The target is a MaoC-like domain-containing protein from Gemmataceae.

Target sequence: MSDETLDFEELDIGREWVSGERVVLADDVGAFADLTGDRNPVHLDPEFARTTPFRRCIAHGLLGLGLAGGLVWDALPVRPVALLGLREWNFRAPIFLGDVIRTRVTVQEKELQGRGRRGVVAWRVEILSQDGRVVQEGVMTMLIPTARRVANGQTTADAA

Starting nanobody, numbered sequentially along the chain: QVQLQESGGGLVQAGGSLRLSCAASGSISRFLVMDWDRQAPGKQRELVATILSNGSTDYADSVKGRFTISRDNAKNTVYLQMNSLKPEDTAVYYCNAQELIRFYDFDRYWGQGTQVTVSS

Predicted structure:
């Protein structure tokens, strides 16, 4: 985990960070099912899951994405203003209950928009299992503070 | 193409033990699921034990407490330790493994089987 806070201008294309670990628990899957209504038995019913190629329950794909959001937040060397979008998010492998995941986050693209007022970064995000397998990956686009806005704190008219 | 080769079968007295080995021609760390199945004459093949890539294991009720599945990634080998064997454990035992190619797309590999015969 980085111990420094950077601004938009300090992010170099290709630089990466790695999050801490998160164990994916049966309770997480149960809570996600309760919250979202997605009760597909492949996530919740061990006897049903045994009949699938996975043999065991797997986490919802979207739960994995949601957990990645938290892991990315903790890994980033910046304080994002907003998540702006997702691009080409792919589910590559299942997450079993008991798996340990982490994220690897890389600066893929960056663009200054709105006459310099918006620092937009496209982060390549990979969710990795304990064995190094990429289980999900895609791009998160975020609004990142520029040096001028960070320096002023309160000023809203800064160029960035 | 991965090849799986079982060994360790044989004839054993009831109450005895055997350890089956399943040697892979390549790295077993690539397999999401590895199973031991068995098939007795005239019976359907049944799942006996499973080990997942995360180390989780599960067993058929008929063998719980008596059989233990394990793996040694350095030797590319999966084991089935069979204790307190009973005549009803007599079967051909098959190792199989699933390699994930992409989500919901698997290649499955089977060994040739090894005979276990438990005499009363």
């Amino acid at each position: 985990m980085s111990d420094e806070t950077l601004d938009f201008e300090e992010l170099d294309i290709g630089r990466e960070w790695v999050s801490g670990e998160r164990v994916v628990l049966a309770d997480d899957v149960g809570a996600f099912a309760d919250l979202t209504g997605d009760r597909n038995p492949v996530h919740l019913d061990p006897e049903f899951a045994r009949t699938t190629p996975f043999r065991r329950c797997i986490a919802h794909g979207l739960l994995g994405l949601g957990l990645a959001g938290g892991l990315v937040w903790d890994a980033l060397p910046v304080r994002p203003v907003a998540l702006l979008g997702l691009r080409e998010w792919n589910f590559r492998a299942p997450i079993f209950l008991g798996d340990v995941i982490r994220t690897r986050v890389t600066v893929q693209e960056k663009e200054l928009q709105g006459r310099g007022r918006r620092g937009v970064v496209a982060w390549r995000v990979e969710i990795l299992s304990q064995d190094g397998r990429v289980v999900q990956e895609g791009v998160m686009t975020m609004l990142i503070p520029t040096a001028r806005r960070v320096a002023n704190g309160q000023t809203t008219a800064d160029a960035a | 193409q991965v090849q799986l080769q079982e060994s360790g079968g044989g004839l054993v007295q009831a109450g005895g033990s055997l350890r089956l080995s399943c040697a892979a021609s390549g790295s077993i760390s690539r397999f999401l699921v590895m199973d031991w199945d068995r098939q007795a004459p005239g019976k359907q093949r049944e799942l006996v034990a499973t080990i997942l890539s995360n180390g989780s294991t599960d067993y058929a009720d008929s063998v719980k407490g008596r059989f233990t599945i394990s793996r040694d990634n350095a030797k590319n080998t999966v084991y089935l330790q069979m204790n307190s064997l009973k005549p009803e454990d007599t079967a051909v035992y098959y190792c199989n493994a699933q390699e994930l190619i992409r989500f919901y797309d698997f290649d499955r590999y089977w060994g040739q089987g090894t005979q276990v015969t438990v005499s009363s």

Nothing here was measured: every structure and every effect on binding is a computed prediction.

What is the expected binding outcome of Y to I at position 104, where the nanobody's CDR3 tyrosine rests against target F54? Probably diminished binding. Isoleucine makes no lasting contact with the target, perhaps because it lacks the reach and flat face of an aromatic ring. The parent sequence stays as it is.

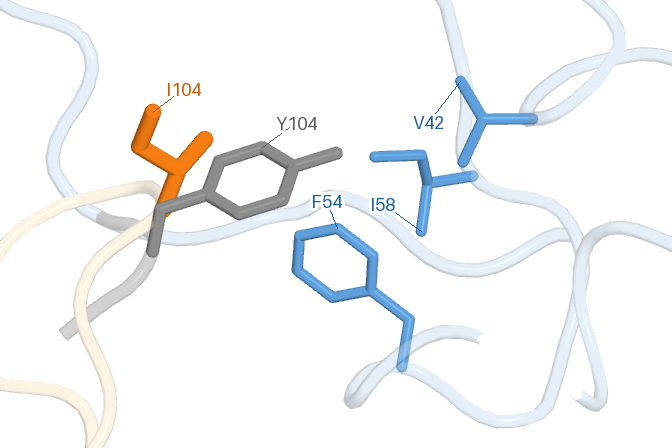
Y to I at position 104 beside target V42, F54 and I58, with the old side chain gray, the new one orange and target residues blue. These views use one predicted model apiece and draw its polar contacts as dashes; some don't hold up in repeat predictions, and the text doesn't count them.

If we make L to V at position 52, a CDR2 residue lying against target R56 and F96, do we lose affinity? No, the prediction is a large gain. Valine touches the same residues, and binder L47 now meets target R55. A shorter side chain may let the surfaces settle closer, though the contacts hardly explain so large a change. This mutant becomes the parent sequence.

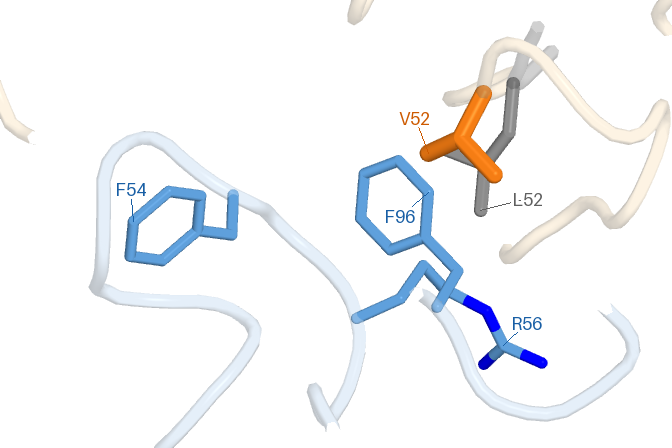
L to V at position 52, with target F54, R56 and F96.

Should D to G at position 35, where the CDR1 aspartate forms a salt bridge with target R55, be considered a gain-of-binding mutation? Yes, it is predicted to gain binding. Glycine contacts nothing, but framework D37 takes over the salt bridge. Binder S53 gains a hydrogen bond to target D131, and binder V33 shifts from target F54 and R55 to F96. Removing the side chain seems to allow a better fit while R55 keeps an acidic partner. The mutation is carried forward.

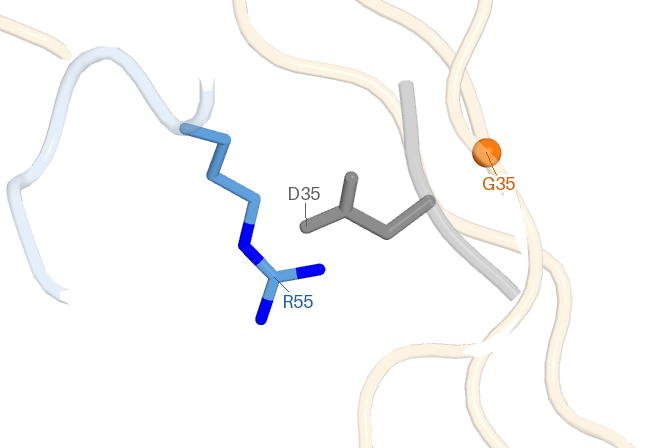
D to G at position 35, with target R55.

What is the expected outcome of V to L at position 52 together with F to Y at position 103? In the parent sequence, V52 touches target R56 and F96, and CDR3's F103 touches target R92. Binding is probably unchanged. Leucine keeps valine's contacts, tyrosine adds target F91, and binder N54 loses its packing against target D99. The two mutations may offset each other, or valine may matter less in this background. Neither is kept.

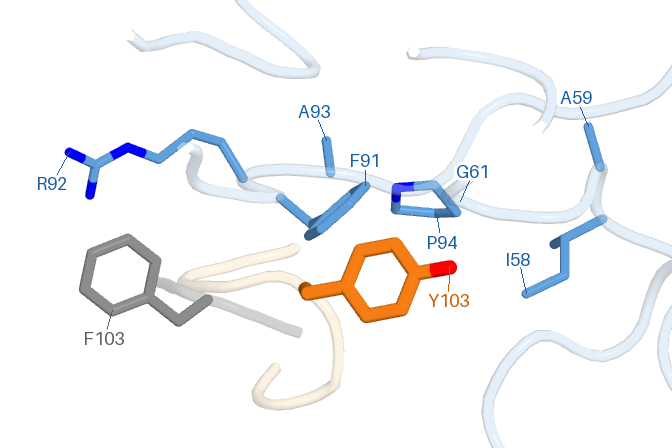
F to Y at position 103, with target I58, A59, G61, F91, R92, A93 and P94.

If we make Y to W at position 59, whose CDR2 backbone hydrogen-bonds to target R50, do we lose affinity? No, predicted affinity holds about level. Tryptophan keeps the bond, which presumably depends little on the side chain. The parent sequence retains tyrosine.

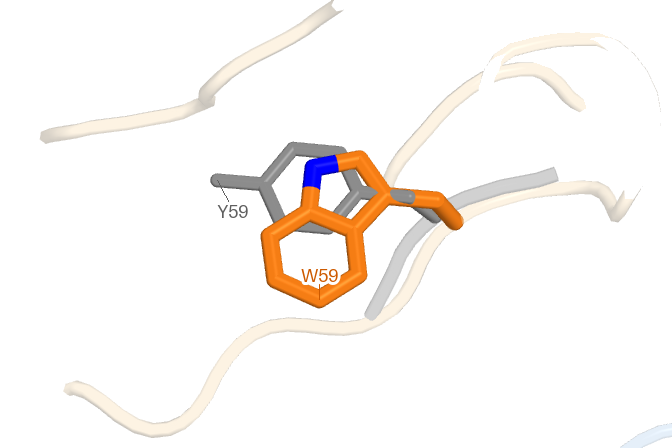
Y to W at position 59, with no target residue near enough to draw.

Should L to K at position 32 with L to F at position 100 be considered a gain-of-binding mutant? CDR1's L32 lies against target P94, F96 and R133, and CDR3's L100 against target A93 and R133. No, modelled binding is neutral. Lysine keeps only F96 but forms a salt bridge with target D99, while phenylalanine picks up P94. Binder Y104 loses contacts with target R92 and A93, as binder F103 gains a backbone bond to R92. These exchanges may cancel out, and the pair is dropped.

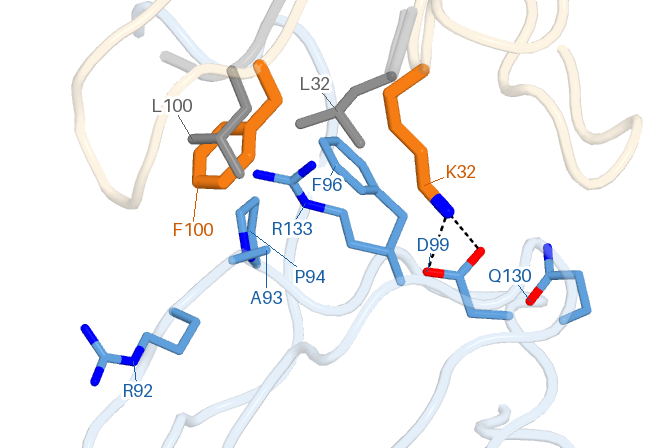
L to K at position 32 and L to F at position 100, with target R92, A93, P94, F96, D99, Q130 and R133.

What is the expected outcome of F to G at position 106, where the CDR3 ring sits against target F54 and P94? Binding probably weakens. Glycine loses both contacts, and binder Q98, F103 and Y104 each give up one as well. A hydrophobic side chain here likely both covers F54 and supports the loop. F106 stays.

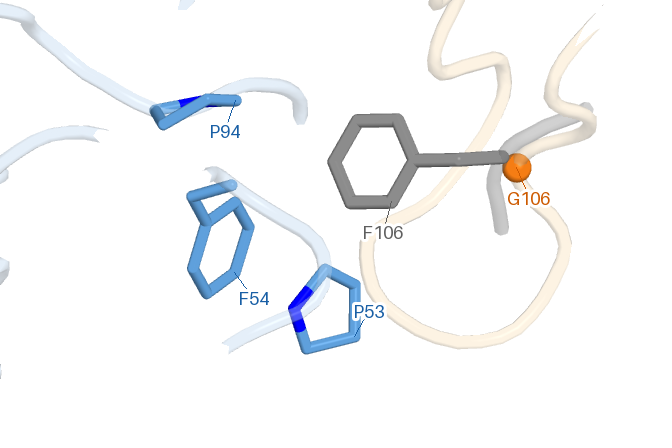
F to G at position 106, with target P53, F54 and P94.

If we make F to R at position 103, replacing the ring that touches target R92, does affinity fall? No, it is predicted to stay much the same. Arginine lies along target N90 and R92 and hydrogen-bonds to N90, which may compensate for bringing two positive charges together. The parent sequence is unchanged.

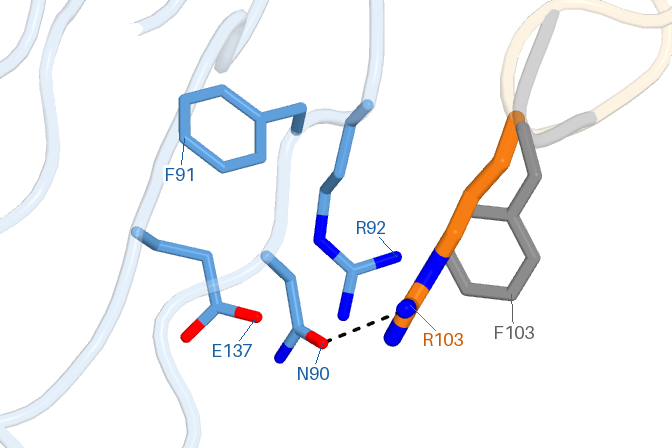
F to R at position 103, with target N90, F91, R92 and E137.

Does L to D at position 32, where leucine touches target P94, F96 and R133, count as a gain-of-binding mutation? No, computed binding is about the same. Aspartate keeps F96 and forms a salt bridge with R133, while binder L100 reaches P94 and binder S53 loses its bond to target D131. With target D99 and R133 both nearby, this site seems able to accommodate either charge. Leucine is retained.

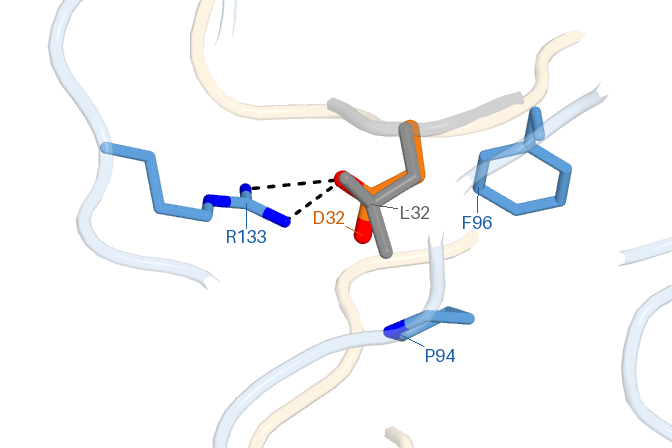
L to D at position 32, with target P94, F96 and R133.

What should we expect from Y to F at position 104? The tyrosine now nestles among target F54, F91, R92, A93 and P94 and hydrogen-bonds to the A93 backbone. Probably no change in binding. Phenylalanine keeps all the packing, loses the A93 bond and makes a backbone-to-backbone bond with R92. Given the earlier isoleucine mutant, the ring appears to matter more than the hydroxyl. The parent sequence keeps tyrosine.

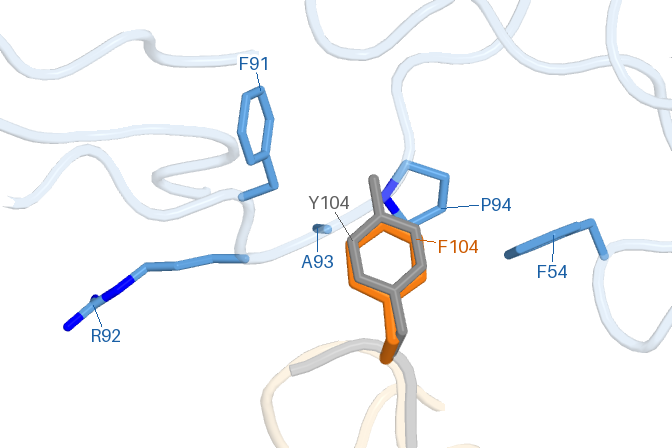
Y to F at position 104, with target F54, F91, R92, A93 and P94.

If we make T to P at position 50, a CDR2 residue resting on target R55, do we lose affinity? Yes, predicted affinity falls. Proline touches both R55 and R56, but binder V33 leaves target F96, and binder S53 and S56 lose hydrogen bonds to target D131 and R56, respectively. Although other contacts form, rigid proline may distort the strand that positions CDR2. The mutation is discarded.

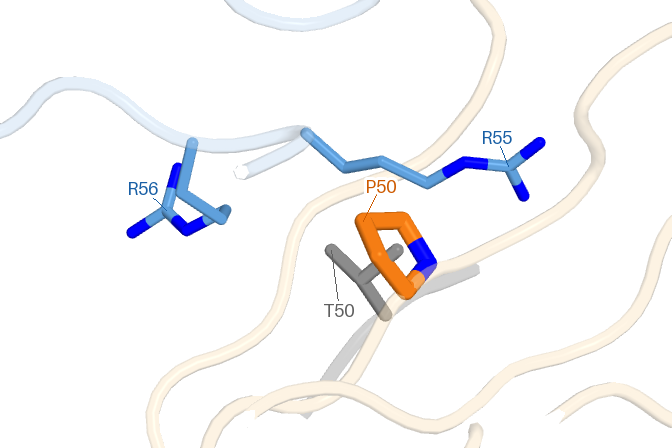
T to P at position 50, with target R55 and R56.

Should R to G at position 102 with F to I at position 106 be considered a gain-of-binding mutant? In CDR3, R102 has no stable target contact, while F106 touches target F54 and P94. Yes, binding is predicted to improve. Glycine just grazes target R92, and isoleucine keeps F54. Binder Q98 gains a hydrogen bond to the target F54 backbone, and binder F103 reaches target N90. Shedding a positive charge near R92 or reshaping the loop could help, but neither mutation can be credited alone. Both enter the parent sequence.

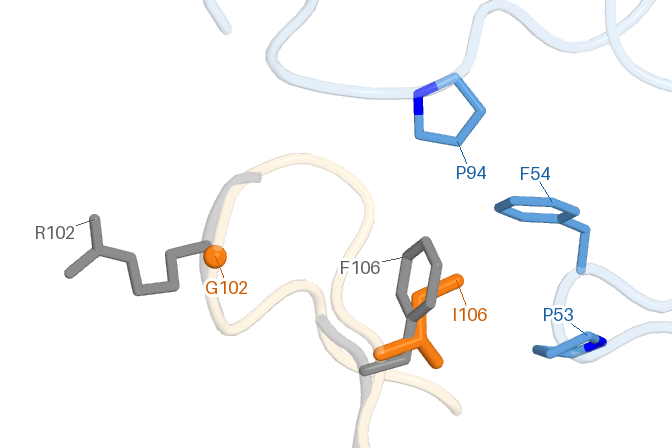
R to G at position 102 and F to I at position 106, with target P53, F54 and P94.

What is the expected outcome of T to Y at position 50 with N to W at position 96? T50 rests on target R55, which N96, at the base of CDR3, only brushes. Binding is probably greatly diminished. The new residues meet R55 much as before, but binder V33 loses target R56 and F96, and binder L32 loses its packing on target R133. Two bulky rings may push the nanobody into a poorer pose, though their separate effects are unknown. Neither is kept.

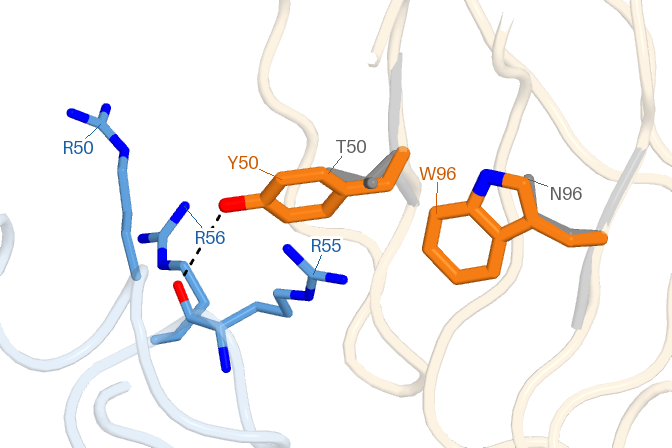
T to Y at position 50 and N to W at position 96 near target R50, R55 and R56, with the old binder laid onto the new pose.

If we make F to K at position 103, which now touches target N90 and R92, do we lose affinity? No, modelled affinity is maintained. Like arginine, lysine keeps contact with R92 and hydrogen-bonds to N90, suggesting that a long side chain can stand in for the ring. The parent sequence keeps phenylalanine.

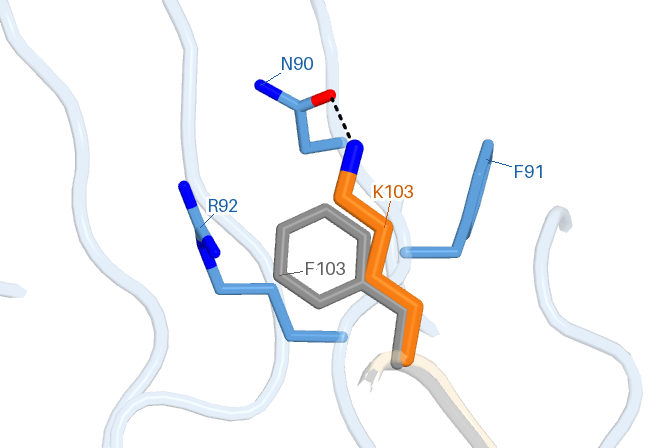
F to K at position 103, with target N90, F91 and R92.

Is Y to F at position 104 a gain-of-binding mutation in the current parent sequence? Tyrosine packs among target F54 and F91 through P94, with hydrogen bonds to the R92 and A93 backbones. No, predicted binding is neutral. Phenylalanine preserves everything except the A93 bond, again suggesting that the hydroxyl is dispensable. The mutation is not adopted.

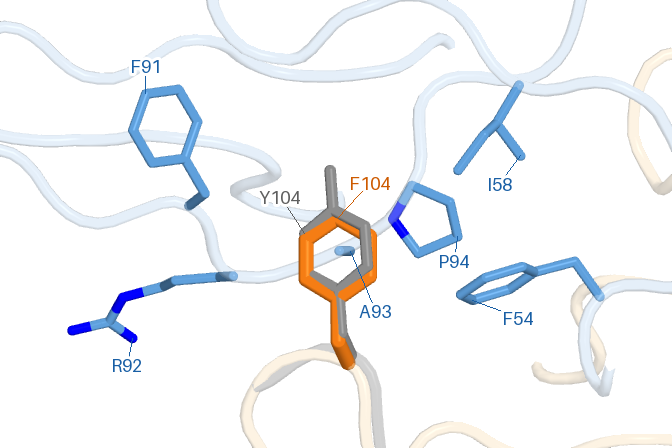
Y to F at position 104, with target F54, I58, F91, R92, A93 and P94.

What is the expected outcome of T to K at position 50, where threonine lies against target R55? Probably much weaker binding. The mutant has no reliably predicted placement on the target, so its contacts cannot be read. A long, positive side chain plausibly suffers both crowding and repulsion near target R50, R55 and R56. Threonine stays.

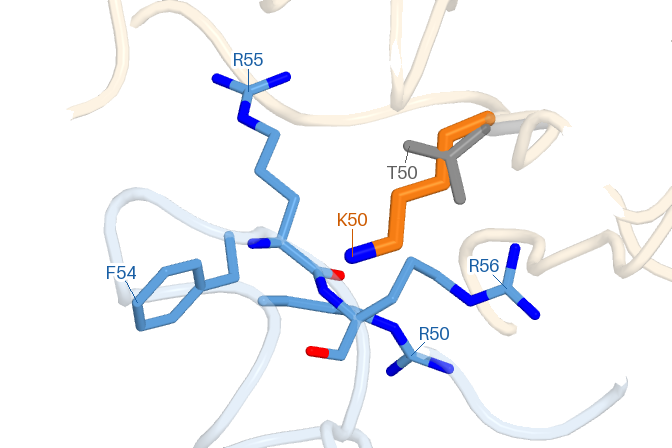
T to K at position 50, laid onto the earlier design's pose, with target R50, F54, R55 and R56.

The best design carries D to G at position 35, L to V at position 52, R to G at position 102 and F to I at position 106. It has a confidently modelled interface and is predicted to bind far better than the starting nanobody.

Final sequence: QVQLQESGGGLVQAGGSLRLSCAASGSISRFLVMGWDRQAPGKQRELVATIVSNGSTDYADSVKGRFTISRDNAKNTVYLQMNSLKPEDTAVYYCNAQELIGFYDIDRYWGQGTQVTVSS

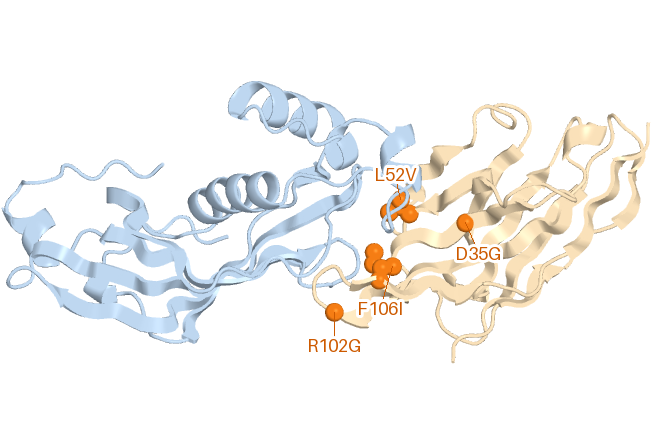
The final complex, with the target pale blue, the binder pale orange and side chains that differ from the start as orange spheres.

For the target surface formed by F54 and F91 through P94, the predictions favor an aromatic ring at binder position 104 and a hydrophobic side chain at 106, supported by binder Q98 bonding to the target backbone. Binder L32, V33 and V52 cover target F96, while binder S53 and N54 hydrogen-bond to target D131 and D99. Binder positions 32, 59 and 103 tolerate substitutions without a clear predicted gain.

Around the target's R50, R55 and R56, the predictions favor compact binder residues, namely G35, T50 and V52, with binder D37 and D58 supplying negative charge. They argue against proline or lysine at position 50, bulky rings at 50 and 96 together, isoleucine in place of the ring at 104, and glycine at 106.